# Refining a minibinder against an HPr family phosphocarrier protein

The starting design is an 87-residue helical minibinder that rests its first and third helices against an HPr family phosphocarrier protein from Eubacteriales. All structures and binding changes here come from computation, with nothing measured at the bench.

Target sequence: MIEIQVKINSTEEALRIVKEADKLDNDVDFMNGRVMVDAKSVIGVLSSDFSKPCKIVLLAERSDPGVETFIQTIQDNILKMEDTKR

Starting binder: MNSLLSEDRRDLLEEIFEFFVEEVSRFVKDEGDREDFRREAREIYERYLENNPGGFGEEDIRRFLREMLRLFRRYLERALRRRRARQ

Predicted complex (target, then binder):
């Protein structure tokens, strides 16, 4: 499981994250404050308040197909990343 | 730097509008409701284009999003009522 704290500064950045998450076969969740939504849901993510803490919860291993590409694509938005094996 | 990012955000506004038009078909099955949603959504979209000829700041985009979400939620509620009527 990979947890990624992100800073989203515009709606374009949020859309990019959703579109890139949608390319993965893995489950991807988006946490905004205490609320968790499907990170592949444009409505779910875009309806969030980006001034609150944002976290991507990627149910994957770094070696899974597309995961490294996803991380690199959103790299400029990453504040912190933790790989929690279990 | 933000002025460069907001210079041609009409594409973003259009992308959001088109997303909501597409998304309504996944959750709203009544064709009349779909048509009504598209018409109302287009009215909102066109108002934002008319009122912001020089471009859109992030706050304009967020306000547009809130209006589109409010409209979409209304149609989701309508769709839920139709499902209950069929059960």
């Amino acid at each position: 499981m990979i947890e990624i704290q992100v800073k989203i500064n515009s709606t374009e950045e949020a859309l990019r994250i959703v579109k890139e998450a949608d390319k993965l076969d893995n489950d991807v969740d988006f946490m905004n404050g205490r609320v968790m939504v499907d990170a592949k849901s444009v409505i779910g993510v875009l309806s969030s308040d980006f001034s609150k803490p944002c976290k991507i919860v990627l149910l994957a291993e770094r070696s899974d197909p597309g995961v490294e590409t996803f991380i690199q694509t959103i790299q400029d938005n990453i504040l912190k990343m933790e790989d929690t094996k279990r | 730097m933000n002025s460069l990012l907001s210079e041609d955000r009409r594409d973003l506004l259009e992308e959001i509008f088109e997303f909501f038009v597409e998304e309504v078909s996944r959750f709203v099955k009544d064709e009349g409701d779909r048509e009504d949603f598209r018409r109302e959504a287009r009215e909102i979209y066109e108002r934002y284009l008319e009122n912001n000829p020089g471009g859109f700041g992030e706050e304009d985009i967020r306000r547009f999003l809130r209006e589109m979400l409010r409209l979409f939620r209304r149609y989701l509620e309508r769709a839920l009522r139709r499902r209950r009527a069929r059960q």

Target residues are always labelled as such; all others belong to the binder.

On helix 1, R9 and E15 form salt bridges with target E12 and K19. L12 lies against target T11 and E12, F19 against target V42 and I43, and F20 and E23 against target I43.

On helix 3, E58 touches target S10 and hydrogen-bonds to the side chain and backbone of target T11, close to the like charge of target E12. R62 hydrogen-bonds to the backbone of target L46 and S48 and leans on target F50. I61, L65, L69 and F72 meet target T11, L46, S47 and I43, respectively.

Each candidate is made from, and compared with, the template: the best design so far.

## Candidate 1

Q: What does E58D, on helix 3, do?

A: Computed binding goes down sharply, and no reliable pose emerges. Aspartate keeps the charge but is one carbon shorter, so it may have more trouble reaching target T11 in this setting.

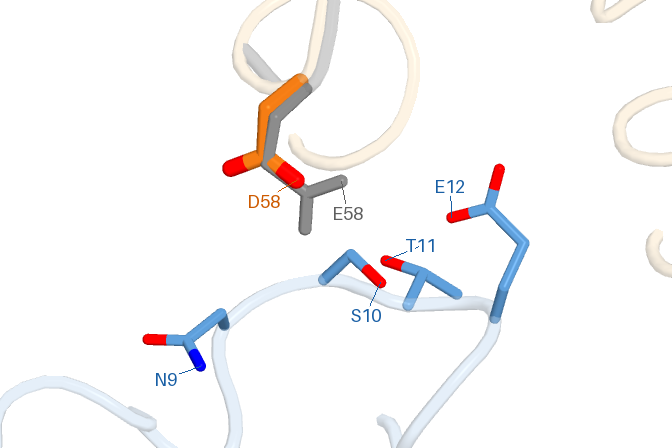
E58D laid onto the template's pose near target S10, T11 and E12, with the old side chain gray, the new one orange and target residues blue. Dashes in these pictures mark polar contacts in a single prediction; the description keeps to bonds found in a majority of the models.

## Candidate 2

Q: How do R9A, L12K and F19M fare together on helix 1?

A: There is a large drop in computed binding, and the binder's placement is uncertain. The mutations remove the partner of target E12, put a charge at a packing position and take the ring away from target V42 and I43. Their effects cannot be separated.

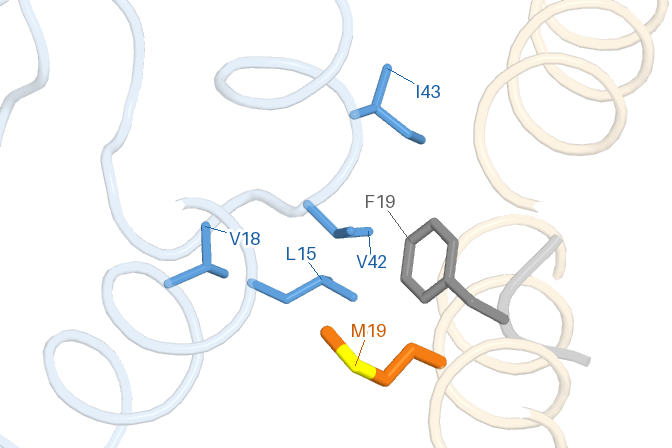
F19M with target L15, V18, V42 and I43.

## Candidate 3

Q: What follows from L12F, on helix 1?

A: Computed binding goes up. Phenylalanine keeps leucine's contacts with target T11 and E12 and also reaches target L15, probably burying more nonpolar surface. R62 gains a hydrogen bond to target T11. This becomes the template.

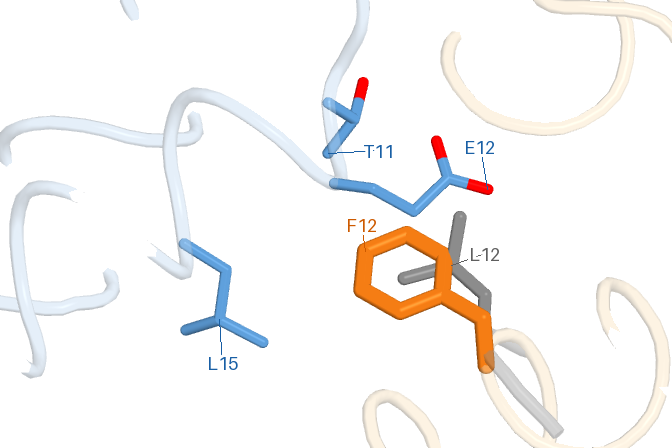
L12F with target T11, E12 and L15.

## Candidate 4

Q: With F12 in place, what does E58D do?

A: Again computed binding falls steeply, without a dependable pose. F12 evidently does not compensate for shortening the side chain that bonds to target T11.

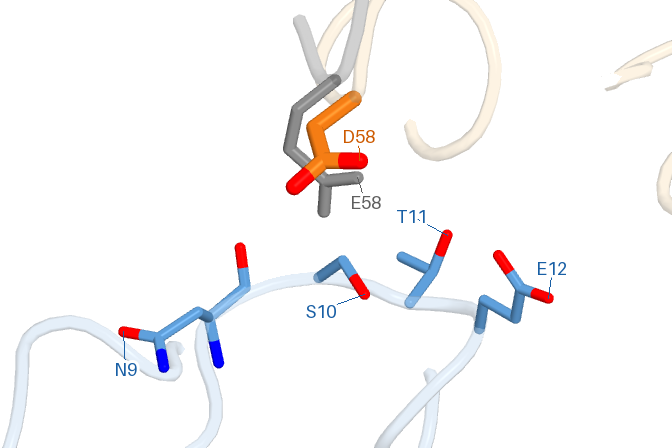
E58D with target N9, S10, T11 and E12.

## Candidate 5

Q: How does F12W fare on helix 1?

A: It sends computed binding far down and leaves the pose unresolved. Tryptophan's double ring may be too bulky for the spot phenylalanine fills against target T11, E12 and L15.

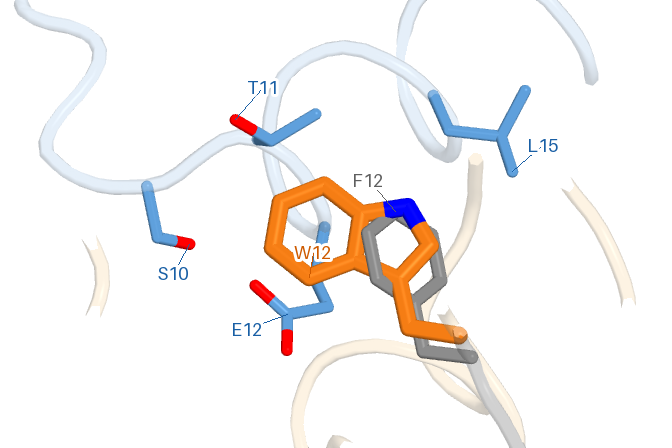
F12W laid onto the template's pose beside target S10, T11, E12 and L15.

## Candidate 6

Q: What comes of M1S at the N-terminus with R9N and F12L on helix 1?

A: Computed binding goes down. N9 loses the salt bridge to target E12, and L12 only grazes target E12 and L15. Position 1 has no lasting contact either way. The result agrees with the earlier preference for F12, though that reversal is not isolated here.

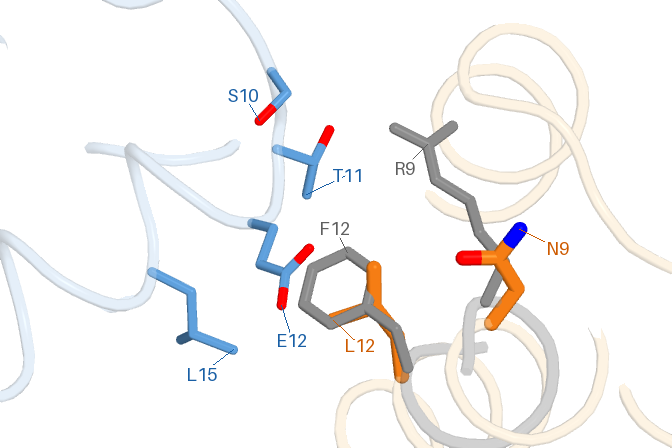
F12L and R9N with target S10, T11, E12 and L15.

## Candidate 7

Q: What happens with F19V on helix 1 plus E58N and L65W on helix 3?

A: The trio lowers computed binding. V19 merely brushes target K40 and V42, and N58 lacks the hydrogen bonds to target T11. W65 extends beyond target L46 to target L15 and V42, but the pose shifts and F12 and R62 also lose target T11. The wider tryptophan contact apparently cannot offset these losses.

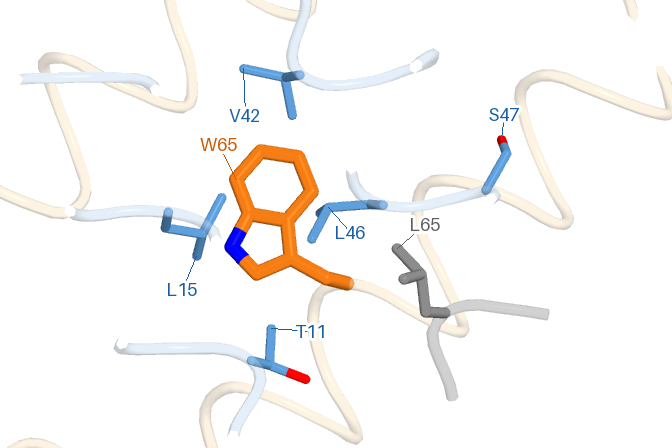
L65W with target T11, L15, V42, L46 and S47.

## Candidate 8

Q: What is the effect of R9L, on helix 1?

A: Computed binding stays about level, so the template is kept. The salt bridge to target E12 gives way to a faint contact with target L15, in a different pose. That salt bridge seems dispensable, although the changed pose clouds the comparison.

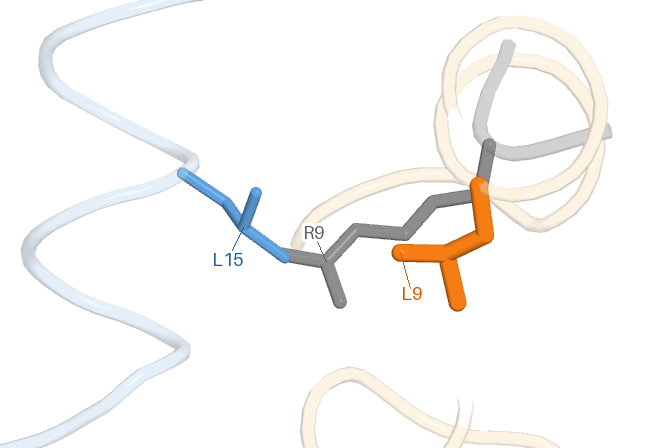
R9L near target L15, with the old binder laid onto the new pose.

## Candidate 9

Q: What does V24T, on helix 1, do?

A: Up goes computed binding, and T24 joins the template. Threonine resembles valine in shape but carries a hydroxyl. Neither holds a contact with the target, so the interface does not explain the gain.

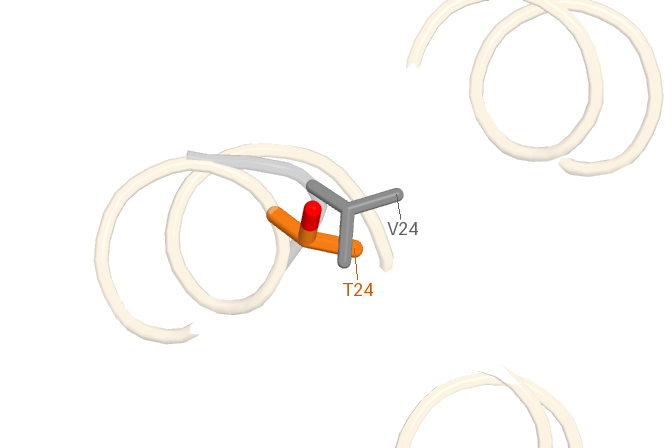
V24T, with no target residue near enough to draw.

## Candidate 10

Q: How does E58D fare alongside F12 and T24?

A: Computed binding drops heavily, with no trustworthy placement. In this template E58 rests on target S10 and T11 and hydrogen-bonds to the latter, an arrangement that glutamate's length presumably makes easier.

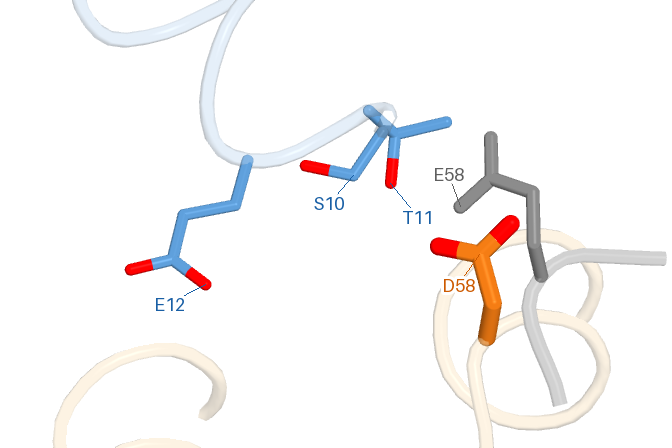
E58D with target S10, T11 and E12.

## Candidate 11

Q: What results from E23Y on helix 1 with I61L and L69Y on helix 3?

A: Computed binding goes down a long way, and the pose is uncertain. In the template, E23 skims target I43, L69 lies against it and I61 meets target T11. Two tyrosines might crowd target I43, but no single mutation can be blamed.

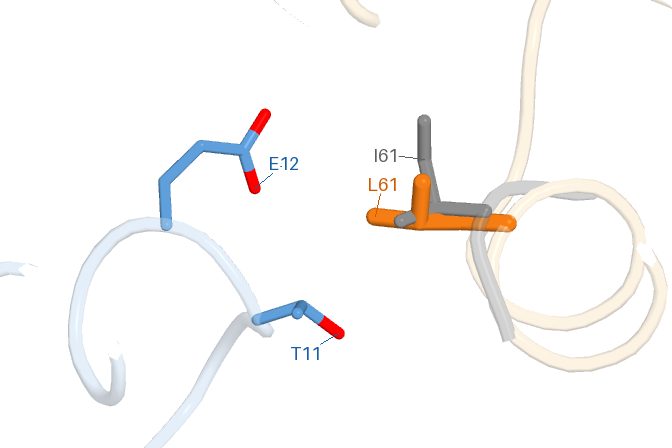
I61L laid onto the template's pose beside target T11 and E12.

## Candidate 12

Q: What about A85L, near the end of helix 3?

A: Computed binding is essentially unchanged, and the mutation is not kept. Neither residue engages the target, so the added nonpolar bulk has no evident partner there.

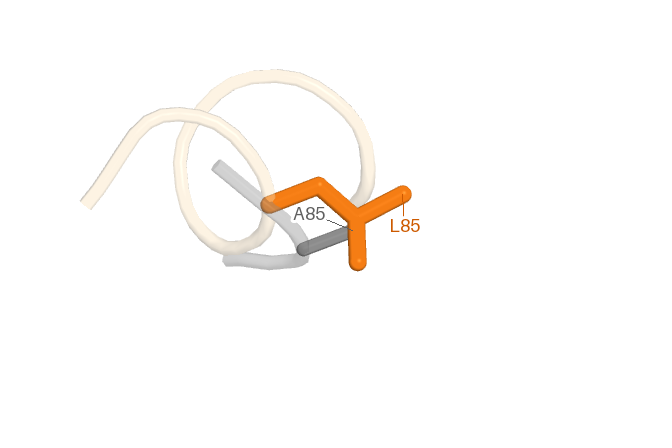
A85L, with no target residue in range.

## Candidate 13

Q: How does R42K, on helix 2, fare?

A: This swap brings computed binding down. The positive charge is preserved and neither side chain holds on to the target, so contacts offer no explanation.

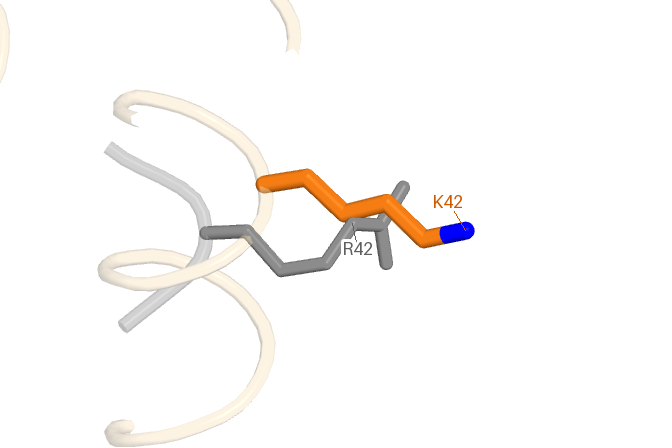
R42K, with no target residue close by.

## Candidate 14

Q: What do E7A, G32Q and L65V, one on each helix, do together?

A: Computed binding goes up, and all three enter the template. A7 and Q32 stay off the interface, while the smaller V65 still meets target L46. F20 gains target L46, R62 gains target S51, and R73 hydrogen-bonds to target S47. E15 loses target L15, and R62 loses its bonds to target T11 and L46. Valine may let its neighbors settle differently, but the credit belongs to the set.

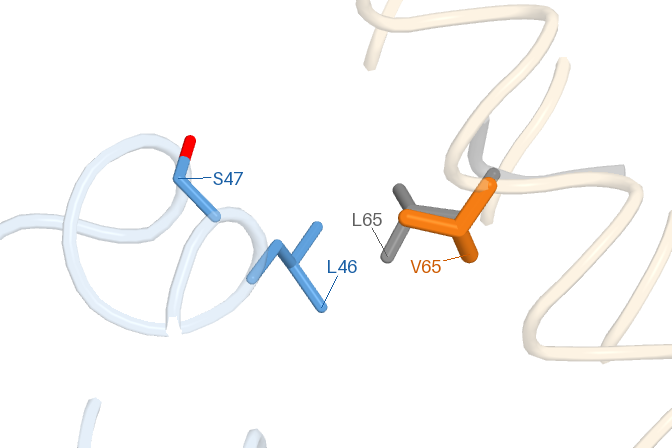
L65V with target L46 and S47.

## Candidate 15

Q: What follows from V65P, on helix 3?

A: Computed binding plunges, and no convincing pose remains. Proline lacks the backbone NH that a helix needs, so it probably distorts helix 3 just where it meets target L46.

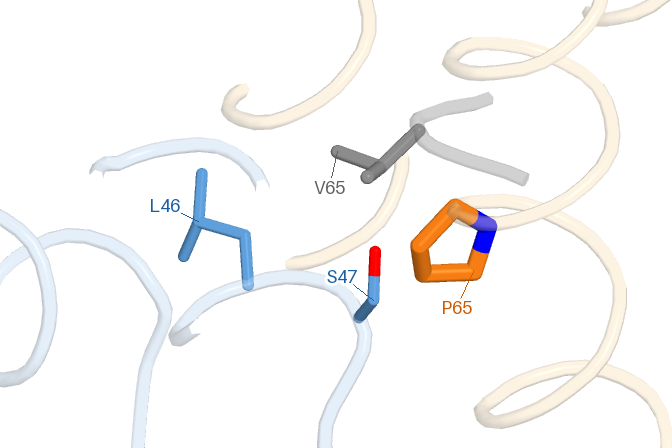
V65P with target L46 and S47.

## Candidate 16

Q: How does R9N on helix 1 fare with L69Y and F72Q on helix 3?

A: The result is a large fall in computed binding. N9 gives up the salt bridge to target E12. Y69 still touches target I43 and S47, and Q72 still touches target I43, but the pose shifts: F19 leaves target I43 and F20 leaves target L46, while helix 1 makes other contacts. More polar groups beside an isoleucine could be costly, though this is not isolated.

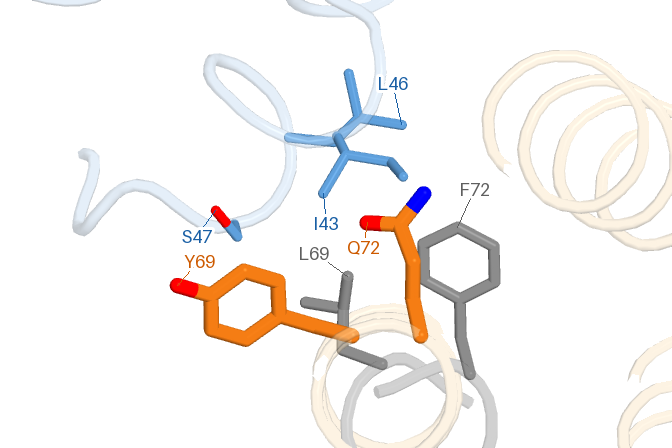
L69Y and F72Q with target I43, L46 and S47.

## Candidate 17

Q: What comes of D8R on helix 1 with I61Y and L69H on helix 3?

A: Computed binding goes up, making this the template. R8 has no steady partner, Y61 stays on target T11, and H69 keeps target S47 while leaving target I43. Histidine's polar ring may suit the serine.

As the pose shifts, E15 and F19 gain target L15 and I16 gains target L46. R9's salt bridge goes, as do the contacts of F19 with target I43 and F20 with target L46. Candidate 16 showed much the same rearrangement, so that alone cannot explain the gain.

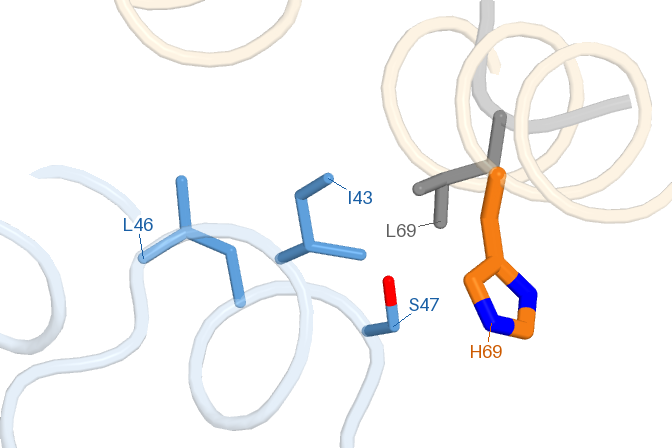
L69H with target I43, L46 and S47.

## Candidate 18

Q: What is the effect of D11A on helix 1 with L76M and L80A on helix 3?

A: Computed binding holds about steady, and the template stands. None of these positions engages the target. R8 picks up a salt bridge to target E12, with no evident net benefit.

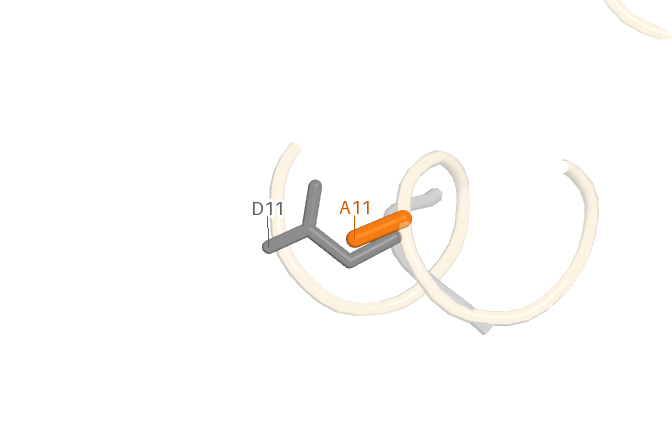
D11A, with no target residue near enough to show.

## Candidate 19

Q: What happens with E43Q on helix 2 plus E58D and F72H on helix 3?

A: Computed binding goes down. Q43 stays off the interface, H72 still meets target I43, and E23 gains target V42. D58 keeps both the side-chain and backbone bonds to target T11, so aspartate can reach in this setting. However, it no longer nestles against that residue, and R62 loses its bonds to target T11 and L46. The cost cannot be assigned to one mutation.

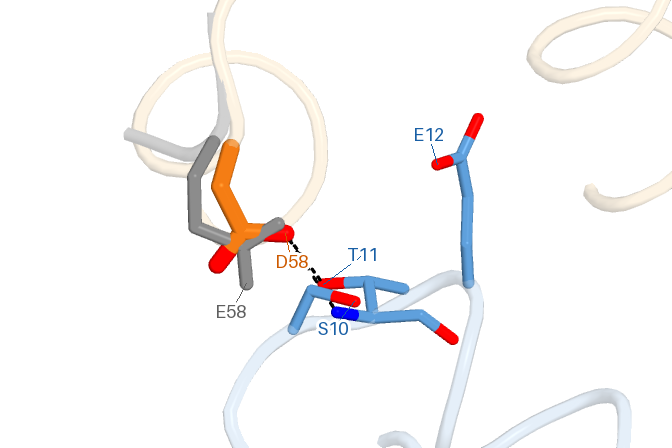
E58D with target S10, T11 and E12.

## What the target wants

The best design is candidate 17, carrying E7A, D8R, L12F, V24T, G32Q, I61Y, L65V and L69H. Its computed binding is far above the start's, and its modelled interface is confident.

Final binder: MNSLLSARRRDFLEEIFEFFVEETSRFVKDEQDREDFRREAREIYERYLENNPGGFGEEDYRRFVREMHRLFRRYLERALRRRRARQ

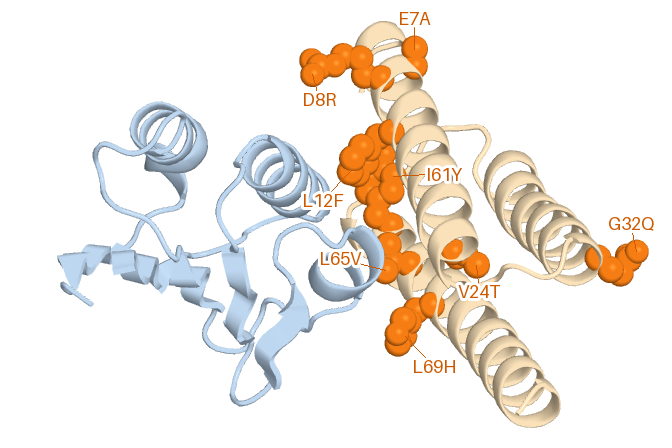
The final complex, with the target pale blue, the binder pale orange and side chains that differ from the start as orange spheres.

Around target T11, the predictions favor glutamate at 58 for hydrogen bonding and phenylalanine at 12, which also covers target L15. Y61 rests on target T11, and R62 links it to the backbone of target L46 and S48.

Across the target's nonpolar patch, the favored design uses hydrophobic side chains: F19 on target L15 and V42, F20 and F72 on target I43, and I16 and V65 on target L46. Polar residues line the edges, with E15 pairing with target K19, E23 bonding to target S41 and the backbone of target V42, and H69 meeting target S47. Most of these choices were never tested singly, and the salt bridge to target E12 appears optional.

The predictions argue against aspartate at 58, tryptophan at 12 and proline at 65. More tentatively, they disfavor tyrosine at 69 and replacing F19 or F72. Away from the interface, they prefer threonine at 24 and arginine at 42, for reasons the contacts do not reveal.